Substitutions in a minibinder against D,D-heptose 1,7-bisphosphate phosphatase

Target, D,D-heptose 1,7-bisphosphate phosphatase from Ferroplasma: MAGKRKAVFVDRDGTLNYDTGYTHKLSDLKIYDDIIPILKEYYDQNYIIIVVTNQSGIGREYYTVEDMEAFNNKLAEELMKYGVKIEEFFYCPHLPDQGCKCRKPGTGMIEEAAKKYNIDIKNSVVIGDRTSVDGTMARKLGIKFIKVHGYD

Starting binder: QIDPERYTSRAALFEAGGEEIRRVLSGDPDANQETLYKLKTAKSIEEQRRVLRDFRARYAHLMQ

Structure prediction before any mutation:
Amino acid sequence: MAGKRKAVFVDRDGTLNYDTGYTHKLSDLKIYDDIIPILKEYYDQNYIIIVVTNQSGIGREYYTVEDMEAFNNKLAEELMKYGVKIEEFFYCPHLPDQGCKCRKPGTGMIEEAAKKYNIDIKNSVVIGDRTSVDGTMARKLGIKFIKVHGYD
Amino acid sequence: QIDPERYTSRAALFEAGGEEIRRVLSGDPDANQETLYKLKTAKSIEEQRRVLRDFRARYAHLMQ
Repeated sequence: MAGKRKAVFVDRDGTLNYDTGYTHKLSDLKIYDDIIPILKEYYDQNYIIIVVTNQSGIGREYYTVEDMEAFNNKLAEELMKYGVKIEEFFYCPHLPDQGCKCRKPGTGMIEEAAKKYNIDIKNSVVIGDRTSVDGTMARKLGIKFIKVHGYD
Repeated sequence: QIDPERYTSRAALFEAGGEEIRRVLSGDPDANQETLYKLKTAKSIEEQRRVLRDFRARYAHLMQ
């Protein structure tokens, strides 16, 4: 079908990898065991996998875009070993109070990704560890939220 | 609730203390990130213990 594709919009910290607080160092990279088979199932059903992540540590100047990209590249390499391809990482570098459109629970990163990849948002899913952030973003779009890990 | 005074490994205390922080501050992502960062960047196990004591005092209302 030449039409729109379905996507998994997946959170990074606390969902793919353990969250160590402004996670950016390669030495901190530790991938959750349970997320891999979940992502693999969707990937094998031809969902495109896109990361959407708040990275306010960049806005706070705790690390750079280049630091984040190095971490993301290593994470993507590790997931590829399991046959899970991350198509692209979308990120928000802003502080919480800057009024941007991209910071979750805002939907700007998903809207940008959907335009770029011609995604059928309504039949896509969000996977994340924070109901208050990822779940709220999914609710705003009227799409399925799959909660993994986390405590809320 | 872990006892920070019984830990002698910084890595072990970060793991256990970090889990408590993620649980208690699950509804406040910014406080969660900042508190985890303080624990991660602590320069000694004594400082880690201080971070956890201050965290517990500050967020006592969430630890029911």

Nothing here is measured; all structures and binding outcomes are computed predictions.

Round 1. The binder bearing aspartate 30 to methionine, asparagine 32 to aspartate and glutamate 34 to phenylalanine is predicted to stick to the target far worse than the starting design, which remains the template, the best design so far. In the template's second helix, Asp30 forms a salt bridge with target Arg103, Glu34 hydrogen-bonds to target Tyr22, and Asn32 only grazes target Arg130. Methionine and phenylalanine cannot make those polar links, a plausible cost, but the variant has no reliable placement and no single substitution can be blamed.

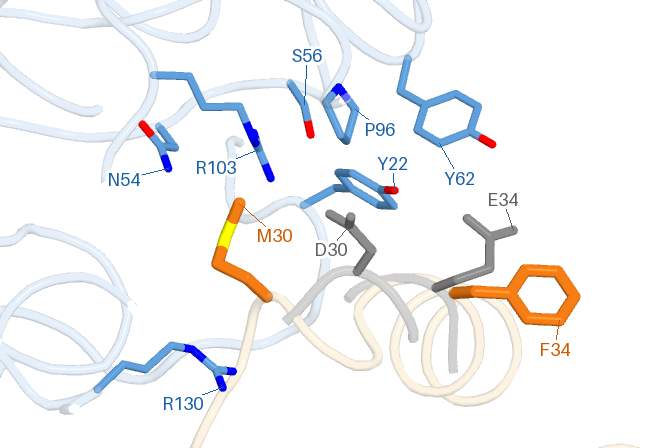
Glutamate 34 to phenylalanine and aspartate 30 to methionine, overlaid on the template's pose near target Tyr22, Pro96 and Arg103, with old side chains gray, new ones orange and target residues blue. The close-ups each come from a single predicted structure, whose polar contacts are dashed; the text counts only contacts that most of the models share.

Round 2. Introducing serine 26 to glutamine and leucine 36 to serine greatly decreases the binder's predicted affinity. In the template, loop residue Ser26 rests on target Tyr151 and hydrogen-bonds through its backbone to target Arg130, while binder Leu36 covers target Asp19, Thr20 and Gly21. A small polar serine may leave that stretch uncovered, though no trustworthy complex emerges to show it, and the glutamine could also contribute.

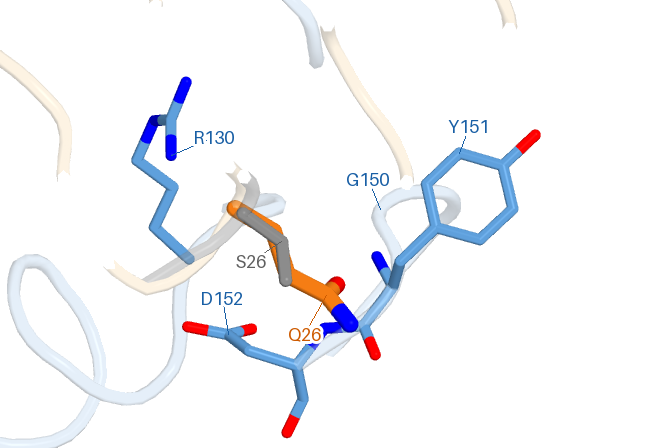
Serine 26 to glutamine, overlaid on the template's pose beside target Arg130 and Tyr151.

Round 3. Together, glutamate 19 to leucine, arginine 23 to isoleucine and asparagine 32 to aspartate are likely very detrimental to binding. The template's first helix holds target Tyr151 with a hydrogen bond from Glu19 and packing from Arg23. Leucine cannot keep that bond, but the variant's position is too uncertain to trace the damage. Binder Asp32 also appears in round 1, in neither case alone.

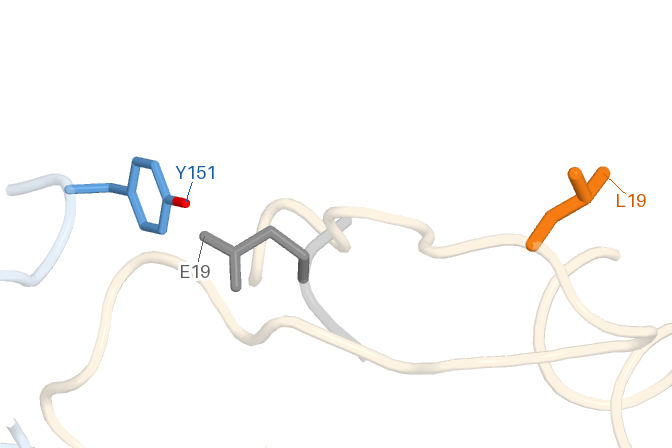
Glutamate 19 to leucine, overlaid on the template's pose beside target Tyr151.

Round 4. The binder is modified through arginine 23 to phenylalanine and leucine 36 to lysine, and its computed affinity falls. Binder Phe23 lies against target Tyr151 as the arginine does. Binder Lys36 still covers target Thr20 and Gly21 and bonds to the backbone of target Asp19, while binder Arg22 loses its own bond to that backbone. A charged side chain may suit this spot less well than leucine, though the two substitutions are not separated.

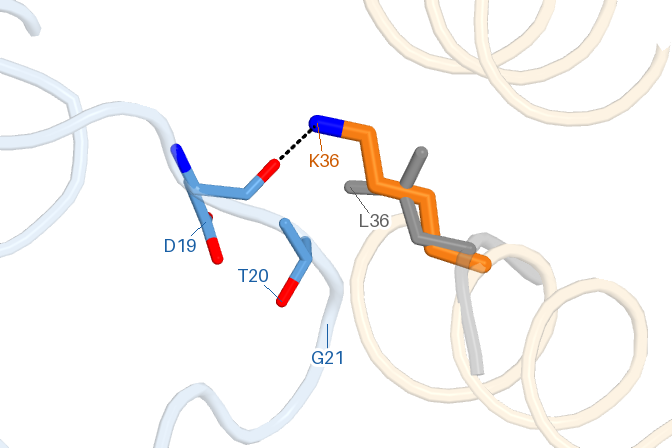
Leucine 36 to lysine, with target Asp19, Thr20 and Gly21.

Round 5. The binder bearing glutamate 19 to tyrosine underperforms the template in the prediction. The new ring packs against target Tyr151, but the glutamate's hydrogen bond to that residue is gone. The polar link appears to be worth more here than contact between two rings.

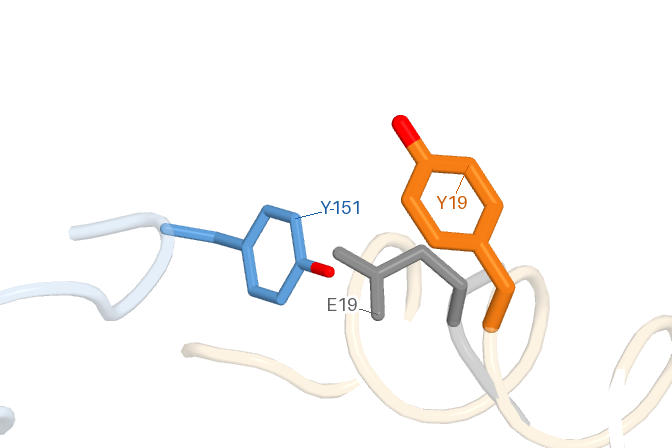
Glutamate 19 to tyrosine, with target Tyr151.

Round 6. With glutamine 33 to arginine, the binder is expected to hold the target less tightly than the template does. Binder Gln33, in the second helix, leans on target Tyr22 and hydrogen-bonds to its backbone. Arginine touches target Gly21 and Tyr22 but drops the bond and brings a positive charge near target Arg103. Both the missing bond and the repulsion probably count against it.

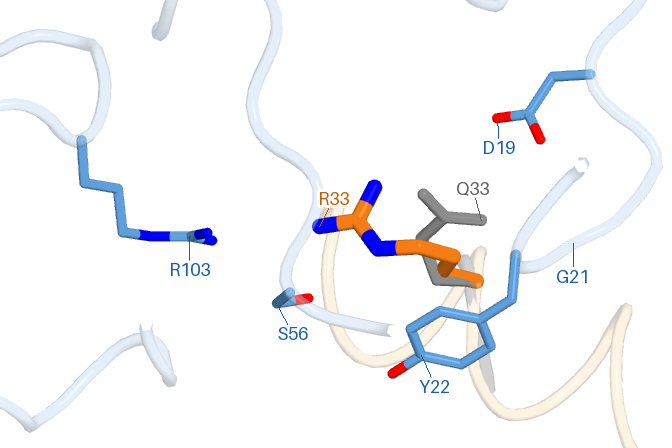
Glutamine 33 to arginine, with target Gly21, Tyr22 and Arg103.

Round 7. Introducing serine 26 to glutamate decreases the modelled affinity. Binder Glu26 keeps the backbone hydrogen bond to target Arg130 and the contact with target Tyr151. Its carboxylate, however, sits close to target Asp152, so repulsion between the two acids is the likely cost.

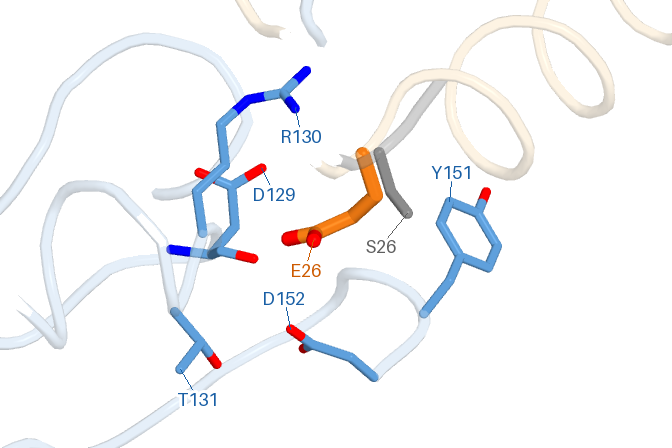
Serine 26 to glutamate, with target Arg130, Tyr151 and Asp152.

Round 8. The pairing of glutamate 34 to tryptophan with tyrosine 37 to tryptophan is predicted to be highly detrimental to binding. On the template's second helix, Glu34 hydrogen-bonds to target Tyr22, and binder Tyr37 lies against target Tyr22 and Tyr62. Two bulky indoles one turn apart may crowd these tyrosines, but without a dependable bound structure this remains a guess.

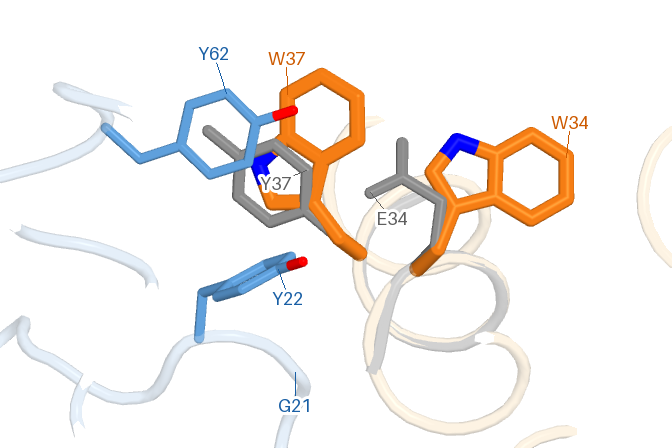
Glutamate 34 to tryptophan and tyrosine 37 to tryptophan, overlaid on the template's pose near target Tyr22 and Tyr62.

Round 9. The binder receives glutamate 5 to alanine and proline 29 to alanine, and its predicted affinity rises. Binder position 5, in a loop, has no lasting target contact either way. Binder Ala29, at the start of the second helix, touches target Arg130 as the proline does, and binder Asn32 now settles against that arginine too. Removing the rigid proline may let the helix adjust, but the contacts explain little and neither substitution is tested alone. This variant becomes the template.

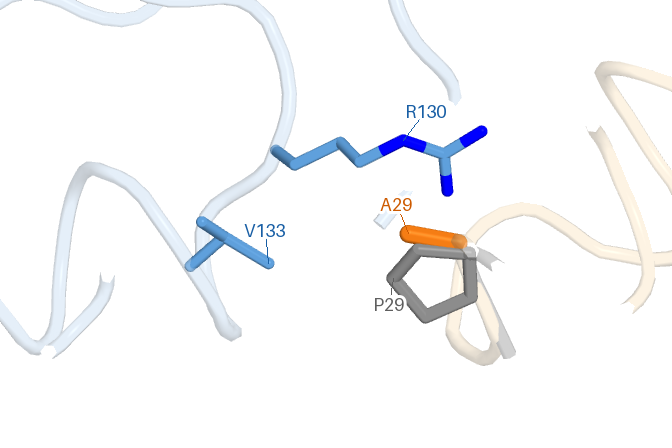
Proline 29 to alanine, with target Arg130 and Val133.

Round 10. The binder bearing aspartate 28 to tyrosine, asparagine 32 to tyrosine and glutamine 33 to phenylalanine is computed to underperform the template by a wide margin. In the template, binder Asp28 brushes target Arg130, binder Asn32 contacts that arginine and hydrogen-bonds to target Asp19, and binder Gln33 bonds to the backbone of target Tyr22. Three aromatic rings plausibly add too much bulk to this polar patch, although the variant cannot be placed with any certainty.

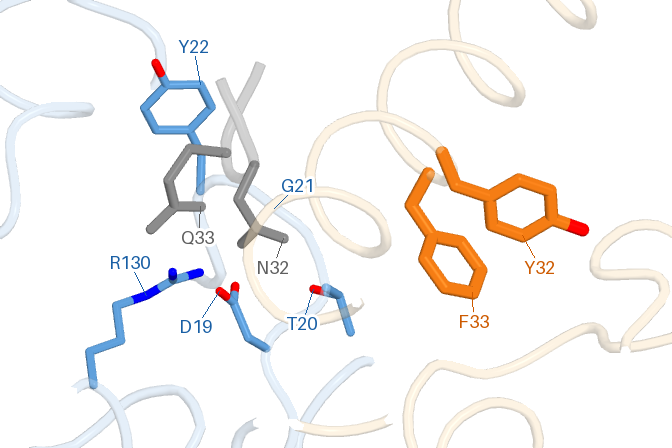
Glutamine 33 to phenylalanine and asparagine 32 to tyrosine, overlaid on the template's pose near target Asp19, Tyr22 and Arg130.

Round 11. The binder bearing arginine 23 to methionine is predicted to stick about as well as the template. Both side chains lie against target Tyr151, which suggests that this contact relies on the arginine's carbon chain more than its charge. The template keeps Arg23.

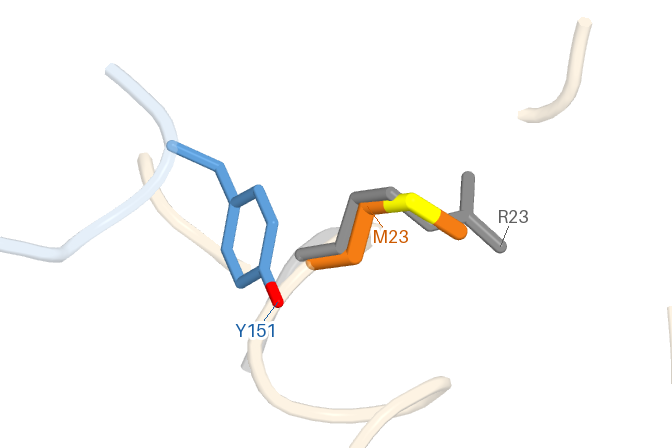
Arginine 23 to methionine, with target Tyr151.

Round 12. Introducing serine 26 to tryptophan increases the predicted affinity. Where serine packs only against target Tyr151 and Asp152, tryptophan also spreads over target Asp129, Arg130 and Gly150. It keeps the backbone bond to target Arg130 and adds hydrogen bonds to target Asp152 and the backbone of target Tyr151. Elsewhere, binder Gln33 gains a bond to target Asp19 and binder Glu34 engages target Tyr62, while binder Glu19, Ala29 and Asn32 give up some packing. The large indole seems to help by bridging two target loops, and Trp26 joins the template.

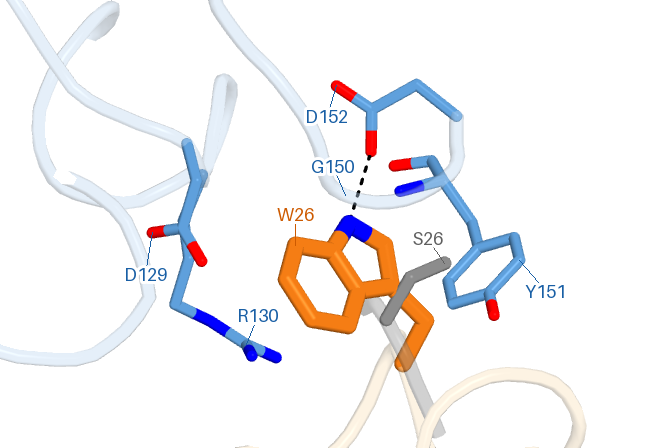
Serine 26 to tryptophan, with target Asp129, Arg130, Gly150, Tyr151 and Asp152.

Round 13. Tryptophan 26 to tyrosine is likely, relative to the template, to be strongly detrimental to binding. Binder Tyr26 retains only the contacts that serine makes: the backbone bond to target Arg130 and packing against target Tyr151 and Asp152. The links from binder Gln33 to target Asp19 and from binder Glu34 to target Tyr62 also disappear. An aromatic ring alone is apparently not enough, and the indole's size and shape seem to matter.

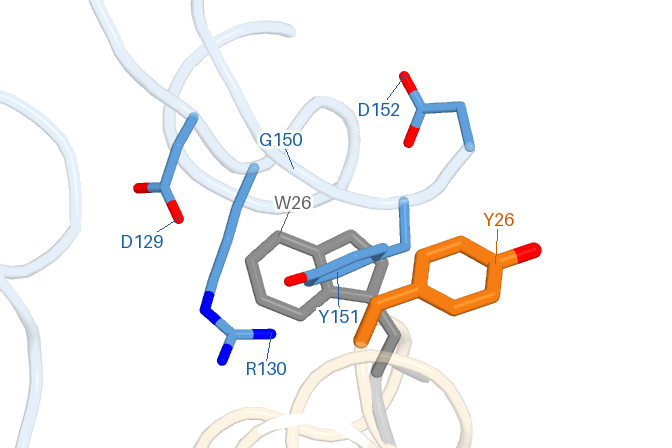
Tryptophan 26 to tyrosine, with target Asp129, Arg130, Gly150, Tyr151 and Asp152.

Round 14. The binder is modified through asparagine 32 to glutamine, lysine 40 to asparagine and arginine 56 to glutamine, and its computed affinity rises. Binder Gln32, one carbon longer, hydrogen-bonds to target Arg130, which the asparagine hardly reaches. Binder Asn40 makes a hydrogen bond to target Asp28, replacing the lysine's salt bridge there and its bonds to target Thr20 and Gly21. Binder position 56, in the third helix, has no persistent contact, and binder Asp30 lets go of target Pro96 and Arg103. Given these losses, the contacts do not readily explain the gain, and no one substitution earns the credit. All three enter the template.

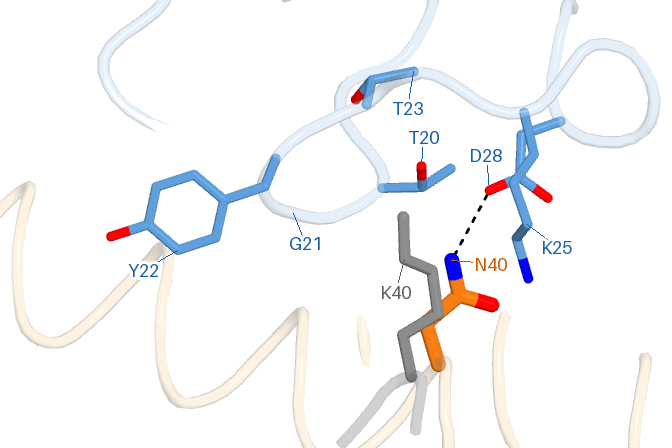
Lysine 40 to asparagine, with target Thr20, Gly21 and Asp28.

Round 15. The binder bearing arginine 10 to methionine is predicted to fall far short of the template. Binder Arg10, in the first helix, has no stable contact with the target, yet the variant finds no convincing bound position. The contacts do not explain this; a role in the binder's own fold or overall charge is possible.

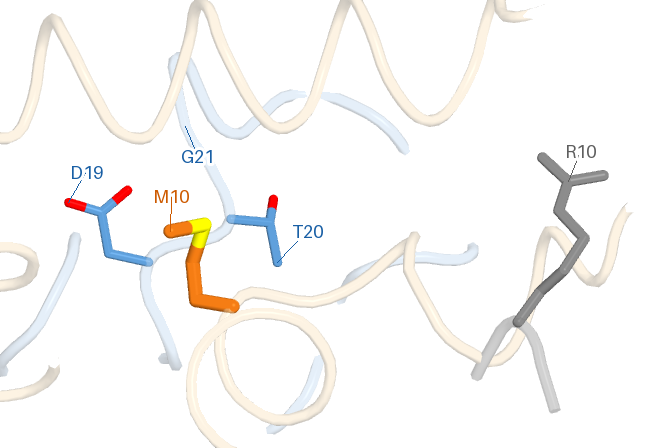
Arginine 10 to methionine, overlaid on the template's pose with target Asp19, Thr20 and Gly21.

Round 16. With tryptophan 26 to serine and leucine 36 to isoleucine, the binder is expected to stick worse than the template. Binder Ser26 keeps the backbone bond to target Arg130, but its packing shrinks to target Tyr151, whereas binder Ile36 covers target Thr20 and Gly21 as leucine does. Some packing returns elsewhere, but binder Gln33 loses its bonds to target Asp19 and Tyr22. Round 12 points toward the missing indole, although an effect of isoleucine cannot be excluded.

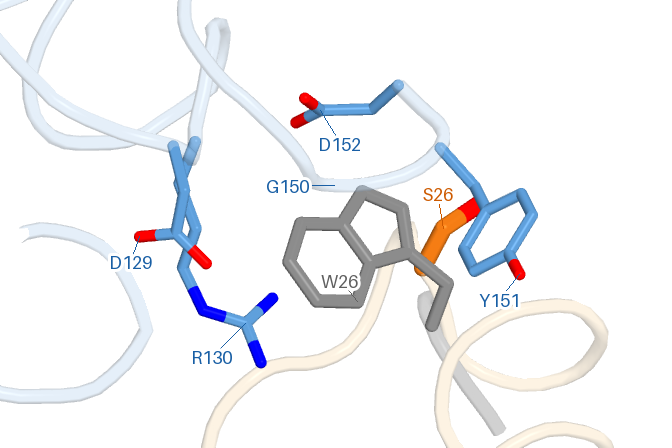
Tryptophan 26 to serine, with target Asp129, Arg130, Gly150, Tyr151 and Asp152.

Round 17. Introducing glutamate 19 to tryptophan leaves the predicted affinity about unchanged. Binder Trp19 still hydrogen-bonds to target Tyr151. Binder Arg22 trades its bond to the backbone of target Asp19 for salt bridges with target Asp19 and Asp129, while approaching the like-charged target Arg130. Set beside the tyrosine of round 5, this suggests that the hydrogen bond matters more at binder position 19 than charge or size. The template keeps Glu19.

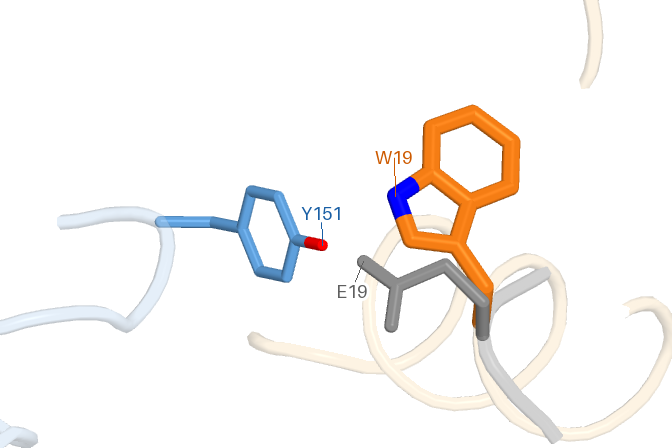
Glutamate 19 to tryptophan, with target Tyr151.

Round 18. Leucine 36 to phenylalanine is predicted to be detrimental to binding. The ring keeps contact with target Thr20 and Gly21 and extends to target Asp19. Binder Arg22 again swaps its backbone bond for salt bridges, but that swap carries no net penalty in round 17. A rigid ring may simply fit this target loop less well than leucine, despite touching more of it.

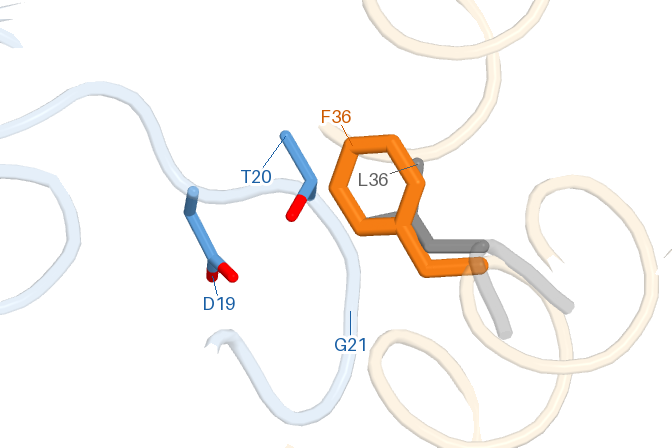
Leucine 36 to phenylalanine, with target Asp19, Thr20 and Gly21.

Round 19. The binder is altered by leucine 36 to threonine, and its modelled affinity falls. Binder Thr36 still meets target Thr20 and Gly21. Binder Asp30 regains its salt bridge with target Arg103 and binder Tyr37 reaches target Gly21, while binder Arg22 loses its bond to the backbone of target Asp19. The shorter, more polar side chain probably covers the loop less snugly, and the template keeps Leu36.

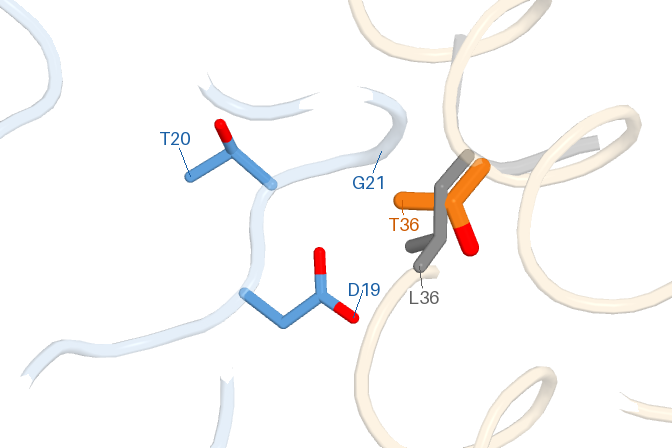
Leucine 36 to threonine, with target Asp19, Thr20 and Gly21.

The best design overall is the template from round 14, predicted to bind far better than the starting design, with a confidently modelled interface. It carries glutamate 5 to alanine, serine 26 to tryptophan, proline 29 to alanine, asparagine 32 to glutamine, lysine 40 to asparagine and arginine 56 to glutamine.

Final binder: QIDPARYTSRAALFEAGGEEIRRVLWGDADAQQETLYKLNTAKSIEEQRRVLRDFQARYAHLMQ

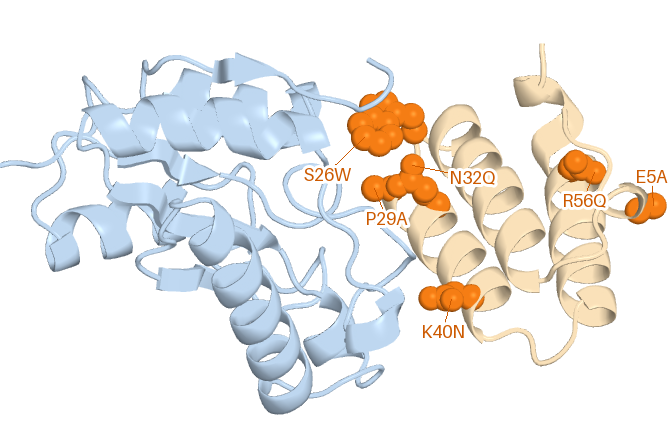
The whole final complex, with the target pale blue, the binder pale orange and side chains that differ from the start as orange spheres.

Against this largely loop-built site, the predictions favor tryptophan at binder position 26, spanning target Asp129, Arg130 and Gly150 to Asp152; it is the only substitution seen to help on its own. Beside it, target Tyr151 appears to want a hydrogen-bonding partner at binder position 19, such as glutamate or tryptophan, and a long packing side chain at 23, such as arginine or methionine.

Along target Asp19 to Tyr22, the predictions favor a neutral hydrogen-bonding glutamine at binder position 33 and a medium-sized aliphatic leucine at 36, with binder Phe14 and Arg22 adding contacts whose worth is untested. They also favor keeping binder Glu34 and Tyr37 against target Tyr22 and Tyr62, with the glutamate salt-bridged to target Arg60. Amides at binder positions 32 and 40 reach target Arg130 and Asp28, though they are supported only as part of a group.

The predictions disfavor like charges near target Asp152 or Arg103, tyrosine at binder position 19 or 26, phenylalanine or threonine at 36, and several bulky substitutions at once on the second helix. They also favor leaving binder Arg10 in place, even though it makes no lasting contact with the target.